Mutating a minibinder against the flagellar assembly factor FliW

The target, FliW from Nocardioidaceae: MDIPVIELAHPMPGFPADERFALVRLDDTGVLHGFRSLDSDDLQFVVVPPAPFYPDYAPEIADDVADELGISSDSADDVLVLLVVRAGATLADTTVNLRAPLVVNPATRRASQVILDDVALPLAAPLVA

The starting minibinder, 73 residues long: SNPYDVVENPYFDKEDGKYYLITKDGEEYEFDTEEELIEKGKEIFREYGDDEEMLPLFVILLKIFLYKDKFNN

Predicted structure:
């Protein structure tokens, strides 16, 4: 799914001046996406959906986050939950952040990286099994 | 124990605009396009990797490393 303009409710850590992003496909299968800054020419986060990698991953979105993103209890099925990818020292060391997903509401075009309360969720979970 | 350890990390060189893939045997391949690198990577994986079901994830991993070099993340 491509979304041309998404507004962050809260800045990404380390990038306080980047408020507007596009979600763009990076591969033909629709697994790999770029969350690409519209405010900086050279900033992109690589993201993946959880289902191909962690099919049981189903985080709860706190009510205050849902309010900020315009998510209603009846429209939650439309919300995208995306994992931020970090390239490792080798291909196999590549990780995803299960503790702080990027949550995107396509209906409102708002997003936030959300730190989940479940401390058992790893910040650096292997992308490969 | 790592089925994807059939190549060293691929990269994109911003200075010359070319894509590089290095095999475990130390051979270096230079490509003009991402697509050429990916096809060579698939060839290597099929020859030395044991599990064809893991090929799509291997391709995704190659792309992650190439996109790391093309953008500041």
């Amino acid at each position: 799914m491509d979304i041309p303009v998404i507004e962050l409710a809260h800045p990404m850590p380390g990038f306080p001046a980047d408020e507007r992003f596009a979600l763009v496909r990076l591969d033909d299968t629709g697994v790999l996406h770029g969350f690409r800054s519209l405010d900086s020419d050279d900033l992109q986060f690589v993201v993946v959906p959880p289902a191909p990698f962690y099919p049981d991953y189903a985080p709860e979105i706190a009510d205050d986050v849902a309010d900020e993103l315009g998510i209603s209890s009846d429209s939650a099925d439309d919300v995208l939950v995306l994992l931020v990818v970090r390239a490792g020292a080798t291909l196999a060391d590549t990780t995803v952040n299960l503790r702080a997903p990027l949550v995107v509401n396509p209906a409102t075009r708002r997003a936030s990286q959300v730190i989940l309360d479940d401390v058992a969720l790893p910040l650096a979970a292997p992308l490969v099994a | 124990s790592n089925p994807y350890d059939v190549v060293e990390n691929p990269y994109f060189d911003k200075e010359d605009g070319k894509y590089y893939l290095i095999t475990k045997d130390g051979e270096e391949y230079e490509f003009d396009t991402e697509e050429e690198l990916i096809e060579k990577g698939k060839e290597i994986f099929r020859e030395y990797g044991d599990d064809e079901e893991m090929l799509p994830l291997f391709v995704i991993l190659l792309k992650i490393f190439l996109y790391k070099d093309k953008f500041n993340n």

The site on FliW is largely hydrophobic. It includes Leu91 on a helix, Val85 on a strand, and the loop residues Val31, Leu32, Phe53, Ala87 and Val128, with acidic Asp27 alongside. The binder meets this surface mainly through its second helix, helped by residues near both ends of its chain.

All structures and binding effects described here are computed, not measured. Each mutant is built on and compared with the baseline, the best design so far.

1. Q: Do P10Y, L61I and I64V hurt binding? A: Yes, predicted binding suffers badly. On the binder's second helix, Leu61 rests against target Leu91 and Thr94, while Ile64 reaches target Leu32, Val85, Ala87 and Thr94. Rebranching one and shortening the other may spoil that fit, as might the bulky tyrosine in the first strand. No reliable bound structure emerges to settle the cause.

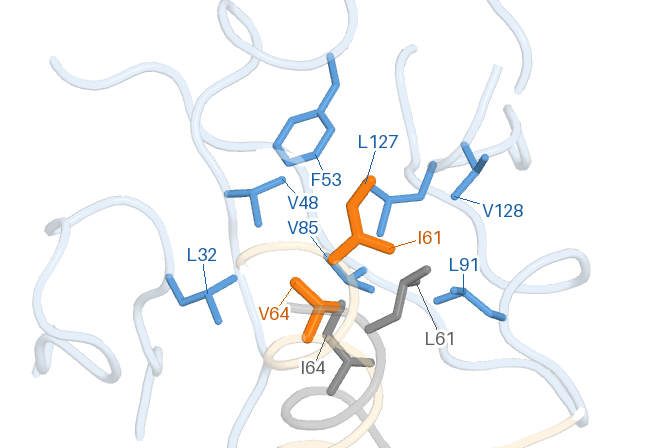
I64V and L61I, with old side chains gray, new ones orange, and target residues including Leu32, Val85 and Leu91 blue. These views use one predicted model apiece and draw its polar contacts as dashes; the discussion ignores those that don't recur across predictions.

2. Q: Would the L61F, I64F, Y67R and F71Y mutant bind better or worse than the baseline? A: Far worse, in the prediction, with no dependable placement on FliW. Two new rings may crowd the helix face. Arginine also replaces binder Tyr67, which lies against target Leu26 and Leu32, while the tail's Phe71 acquires a hydroxyl.

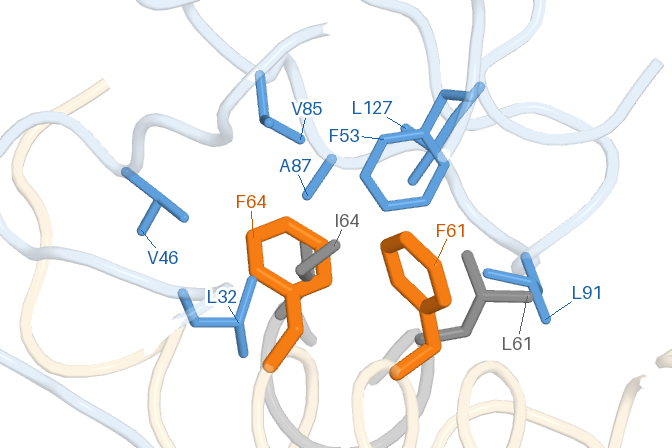
I64F and L61F, with target Leu32, Phe53, Val85 and Leu91.

3. Q: Would you expect N2F, F58D and F65H to loosen the binder's hold? A: Yes, the modelled hold loosens sharply. In the baseline, Asn2 touches target Ala92, and both helix phenylalanines contact target Leu91. Aspartate and histidine are plausibly poor partners for that greasy side chain, though the mutant's position is too uncertain to check.

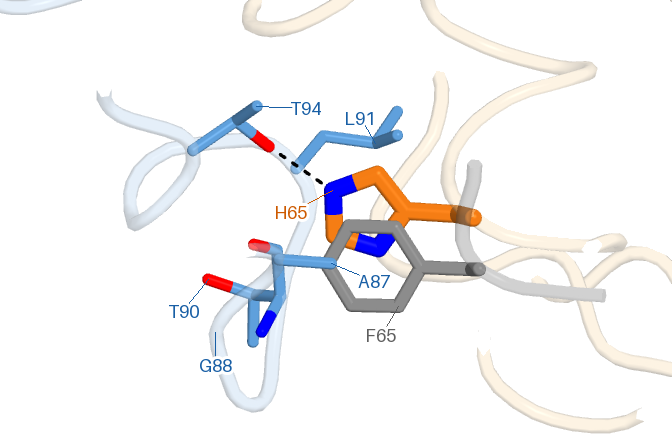
F65H, with target Ala87, Thr90 and Leu91.

4. Q: Do V7W, N9H, F65T and F71D cost us anything? A: Yes, much of the predicted binding is lost, and no clear docking remains. The baseline's Asn9 hydrogen-bonds to the backbone of target Ala89, Phe65 covers target Ala87, Thr90 and Leu91, and Phe71 meets target Arg36 and Gln44. Removing both rings probably sacrifices packing, while tryptophan adds bulk near target Leu91.

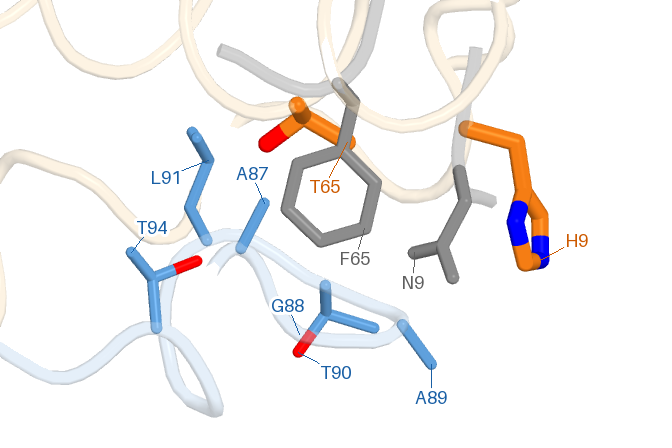
F65T and N9H, with target Ala87, Ala89 and Leu91.

5. Q: Is binding preserved, improved or reduced following F65L and Y67W? A: It is predicted to be reduced. The smaller Leu65 no longer reaches target Ala87. Trp67 still touches target Leu26 and Leu32 but lacks tyrosine's hydrogen bond to the Leu26 backbone. The binder also shifts, exchanging several contacts and losing its bond to target Ala89. The starting design remains the baseline.

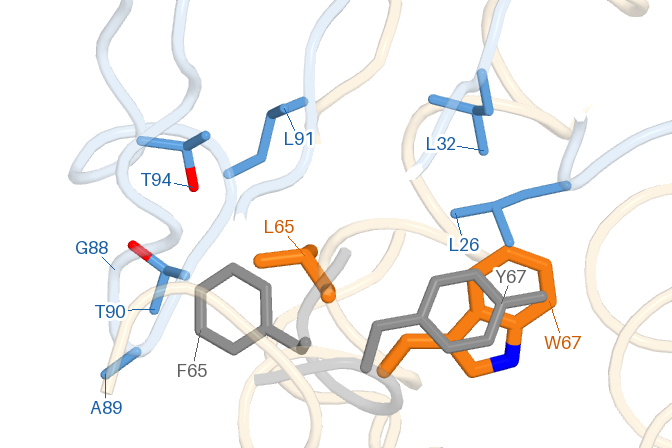
F65L and Y67W, with target Leu26, Leu32, Thr90 and Leu91.

6. Q: How do P10A, L21I, E47K and L57K affect the thermodynamic favourability of binding? A: Computed favourability goes up, and all four carry forward. On the second helix, Lys57 keeps leucine's contact with target Val128, adds target Phe53 and hydrogen-bonds to the backbone of target Pro52. Lysine suits such a spot, with a hydrocarbon stem for packing and an amine tip for bonding. Elsewhere, binder Glu8 gains a backbone bond with target Leu91 as the bond to target Ala89 disappears. Binder Ala10 only grazes FliW, and Ile21 and Lys47 make no lasting contact, so L57K is the likeliest contributor, though it is not tested alone.

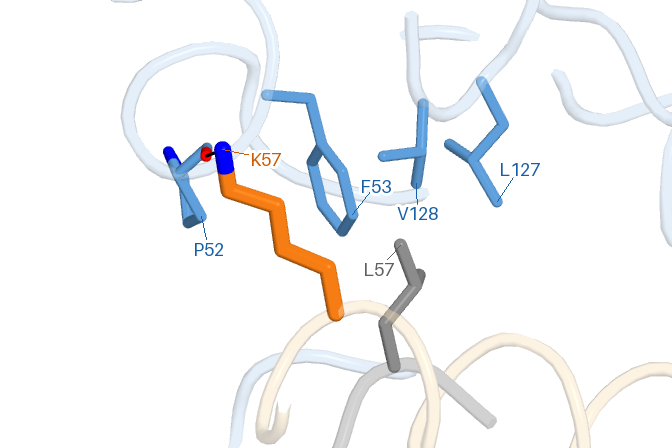
L57K, with target Pro52, Phe53 and Val128.

7. Q: Do K63H, F65L and N72Q hurt binding? A: Yes, the predicted damage is large. Histidine gives up the salt bridges from binder Lys63 to target Asp27 and Asp28. Leu65 retains only target Leu91 from the patch phenylalanine covers, and the tail's Gln72 loses the hydrogen bonds to target Gln44. Any of these could contribute.

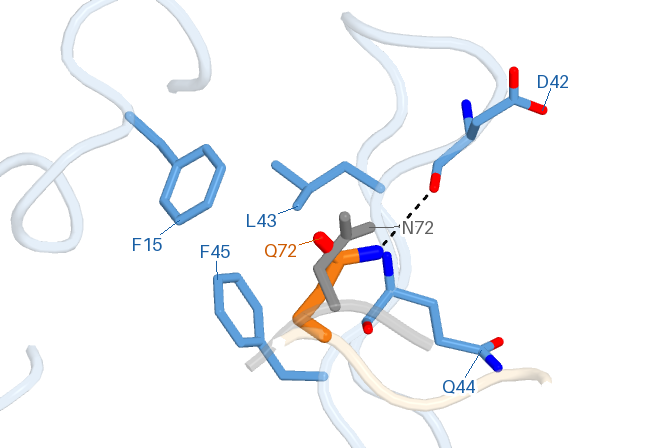
N72Q, with target Leu43, Gln44 and Phe45.

8. Q: Would the D5K, L61M, L62S and F71N mutant bind better or worse than the baseline? A: Much worse, by computation, with no trustworthy bound arrangement. Binder Asp5 and Leu62 only brush FliW. The likelier trouble is a more flexible methionine against target Leu91, or a small polar asparagine replacing the ring against target Leu26, Gln44 and Val46.

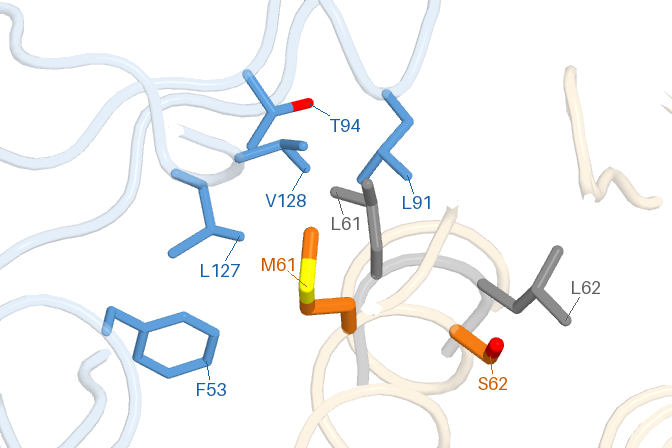
L61M and L62S, with target Leu91, Thr94 and Leu127.

9. Q: Would you expect V7Y and I60F to loosen the binder's hold? A: Yes, it is predicted to loosen greatly. In the binder's opening loop, Tyr7 largely loses valine's contact with target Leu91, and neighbouring Glu8 loses its backbone bond. On the helix, Phe60 keeps target Val31, Leu32 and Phe53 as partners, but Lys57's bond to target Pro52 goes. The larger rings may nudge the binder out of alignment.

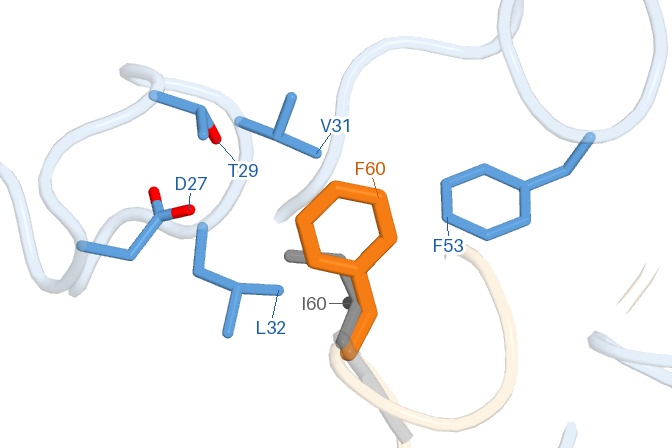
I60F, with target Val31, Leu32 and Phe53.

10. Q: Do P3I, K57F and F65K cost us anything? A: Yes, modelled binding drops steeply, leaving the binder's placement unresolved. Binder Pro3 has no regular contact to lose. On the helix, however, a phenylalanine side chain cannot hydrogen-bond to target Pro52, and Lys65 would bring a charge beside hydrophobic target Leu91. Both seem poor matches.

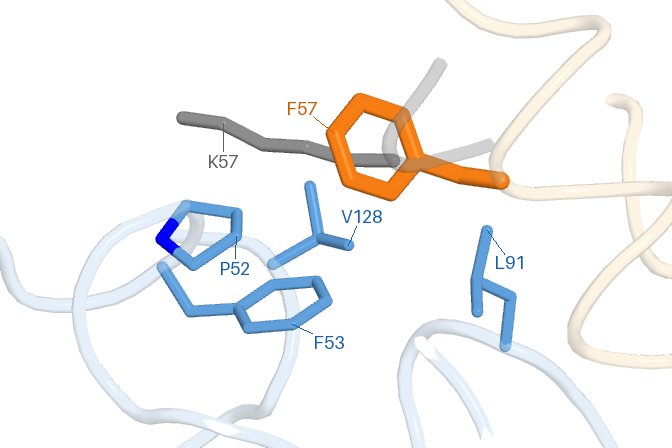
K57F, with target Pro52, Phe53 and Val128.

11. Q: Is binding preserved, improved or reduced following D5A, D50S and L66I? A: Predicted binding improves, and this mutant becomes the baseline. Binder Ala5 skims target Ala92 just as aspartate does, while Ser50 in a loop and Ile66 on the helix make no persistent contact. Nearby, binder Leu62, Phe65 and Tyr67 gain target Leu91, Gly88 and Leu26 respectively, as some other contacts fade. The helix may settle differently, but the mutated residues' own contacts do not explain the gain.

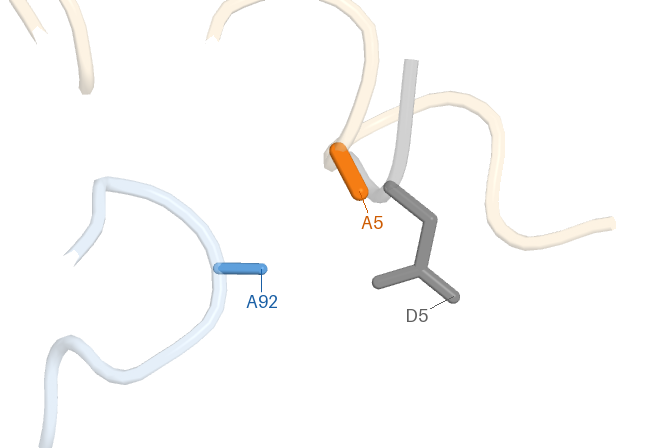
D5A, with target Ala92.

12. Q: How do A5V, N9I, L61F and N72Q affect the thermodynamic favourability of binding? A: It falls a long way in the prediction. Binder Phe61 keeps target Leu91, Leu127 and Val128 but loses Thr94, and Lys57 comes away from target Phe53 and Val128. The ring may be too bulky for the helix to sit properly. Binder Val5 and Ile9 hardly engage FliW, and new tail contacts, including Gln72's backbone bond to target Gln44, do not compensate.

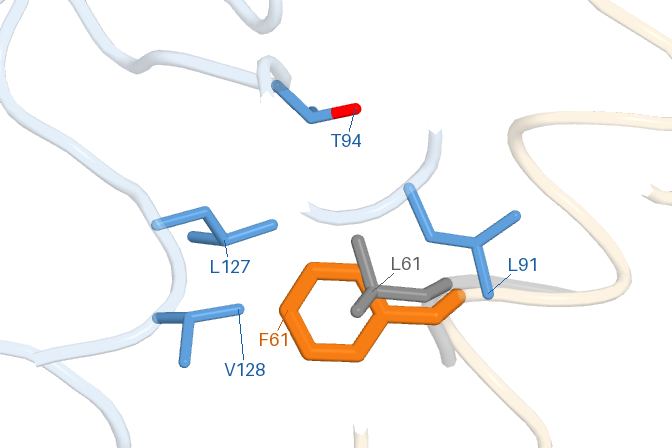
L61F, with target Leu91, Thr94, Leu127 and Val128.

13. Q: Do E28K and P56R hurt binding? A: No, they are predicted to help, and both join the baseline. Neither binder position, in the third strand and second helix respectively, touches FliW consistently before or after, so contacts offer no explanation. Replacing proline may steady the helix, and added positive charge may suit this acidic target.

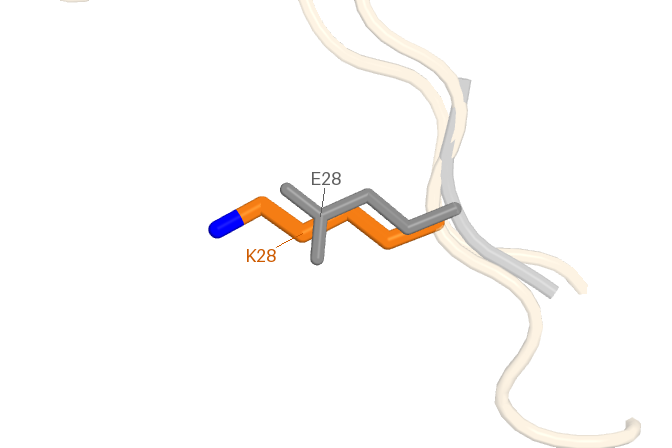
E28K, with no target residue close enough to draw.

14. Q: Would the D16T and I22V mutant bind better or worse than the baseline? A: Neither; expected binding is about the same. The binder loses a charge in a loop and a methyl group in its second strand, both at positions without sustained target contact. The baseline stays as it is.

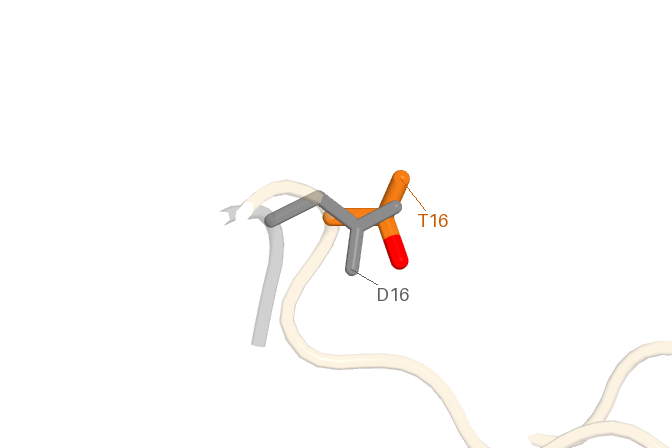
D16T, with no target residue near enough to show.

15. Q: Would you expect E8V, E53N, L61F and L62Y to loosen the binder's hold? A: Yes, the computed hold is far weaker, with no convincing bound structure. Both helix leucines lean on target Leu91 in the baseline, and two aromatic replacements may overcrowd it. Valine could also disturb the strand where binder Glu8 bonds to that residue's backbone. Binder Glu53 has only a glancing contact with target Pro52 to lose.

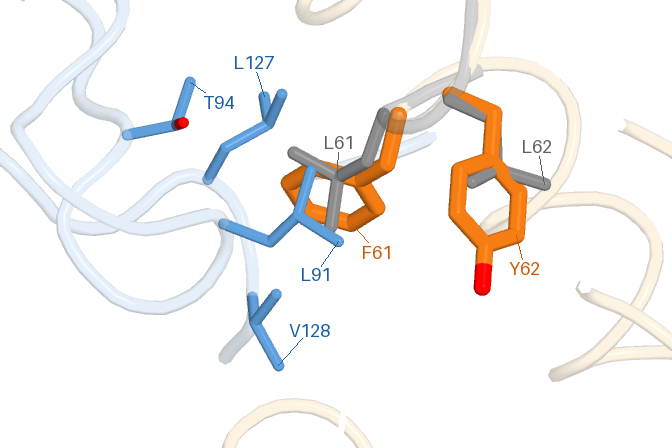
L61F and L62Y, with target Leu91, Thr94 and Leu127.

16. Q: Do E8D, A10V, F65L and F71Y cost us anything? A: Yes, the predicted loss is large. Binder Asp8 loses the backbone bond to target Leu91, which Val10, like alanine, scarcely reaches. Leu65 gives up target Ala87 and Gly88, and Tyr71 loses phenylalanine's packing against target Leu26 and Gln44. Strand, helix and tail all seem to lose grip together.

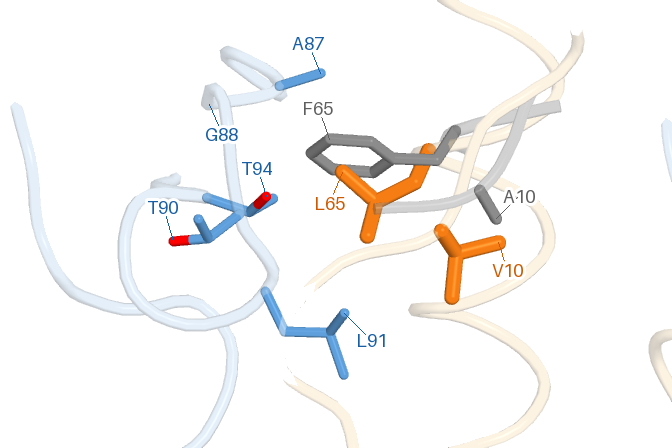
F65L and A10V, with target Ala87, Gly88, Thr90 and Leu91.

The best design is mutant 13, which carries D5A, P10A, L21I, E28K, E47K, D50S, P56R, L57K and L66I. It is predicted to bind far better than the starting design, and its interface is modelled with confidence.

Its sequence: SNPYAVVENAYFDKEDGKYYIITKDGEKYEFDTEEELIEKGKEIFRKYGSDEEMLRKFVILLKIFIYKDKFNN

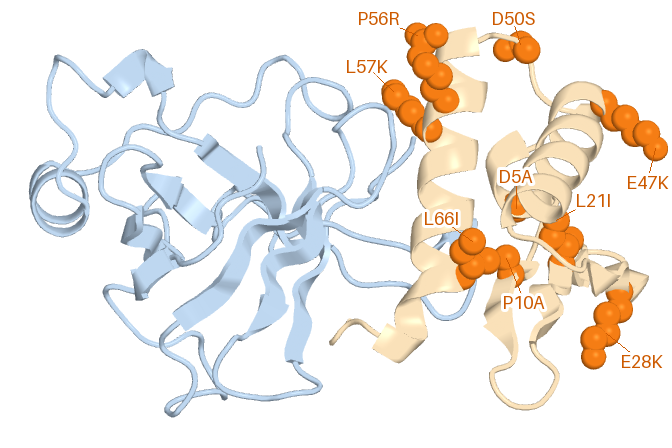
The whole final complex, with the target pale blue, the binder pale orange and side chains that differ from the start as orange spheres.

So what does FliW want from a binder? The predictions favour a hydrophobic helix face with closely matched shapes: Ile60 and Ile64 against the target's Val31, Leu32 and Val85 patch, Leu61 and Leu62 against target Leu91, and an aromatic Phe65 spanning target Ala87, Gly88, Thr90 and Leu91. Two binder lysines border this face, with Lys57 bonding to the backbone of target Pro52 and Lys63 pairing with target Asp27.

Beyond the helix, they favour keeping binder Val7 and the Glu8 backbone against target Leu91, and the Phe71 ring against target Leu26 and Gln44. Changes off the interface also fare well in the mutants that make the binder less acidic while sparing its hydrophobic core contacts, though removing Asp16 alongside I22V brings no predicted gain.

The predictions argue against aromatic rings at binder positions 7, 60, 61, 62 and 64, and against replacing Leu61, Phe65 or Phe71. Every mutant combines several mutations, so these preferences are patterns across mutants rather than isolated effects.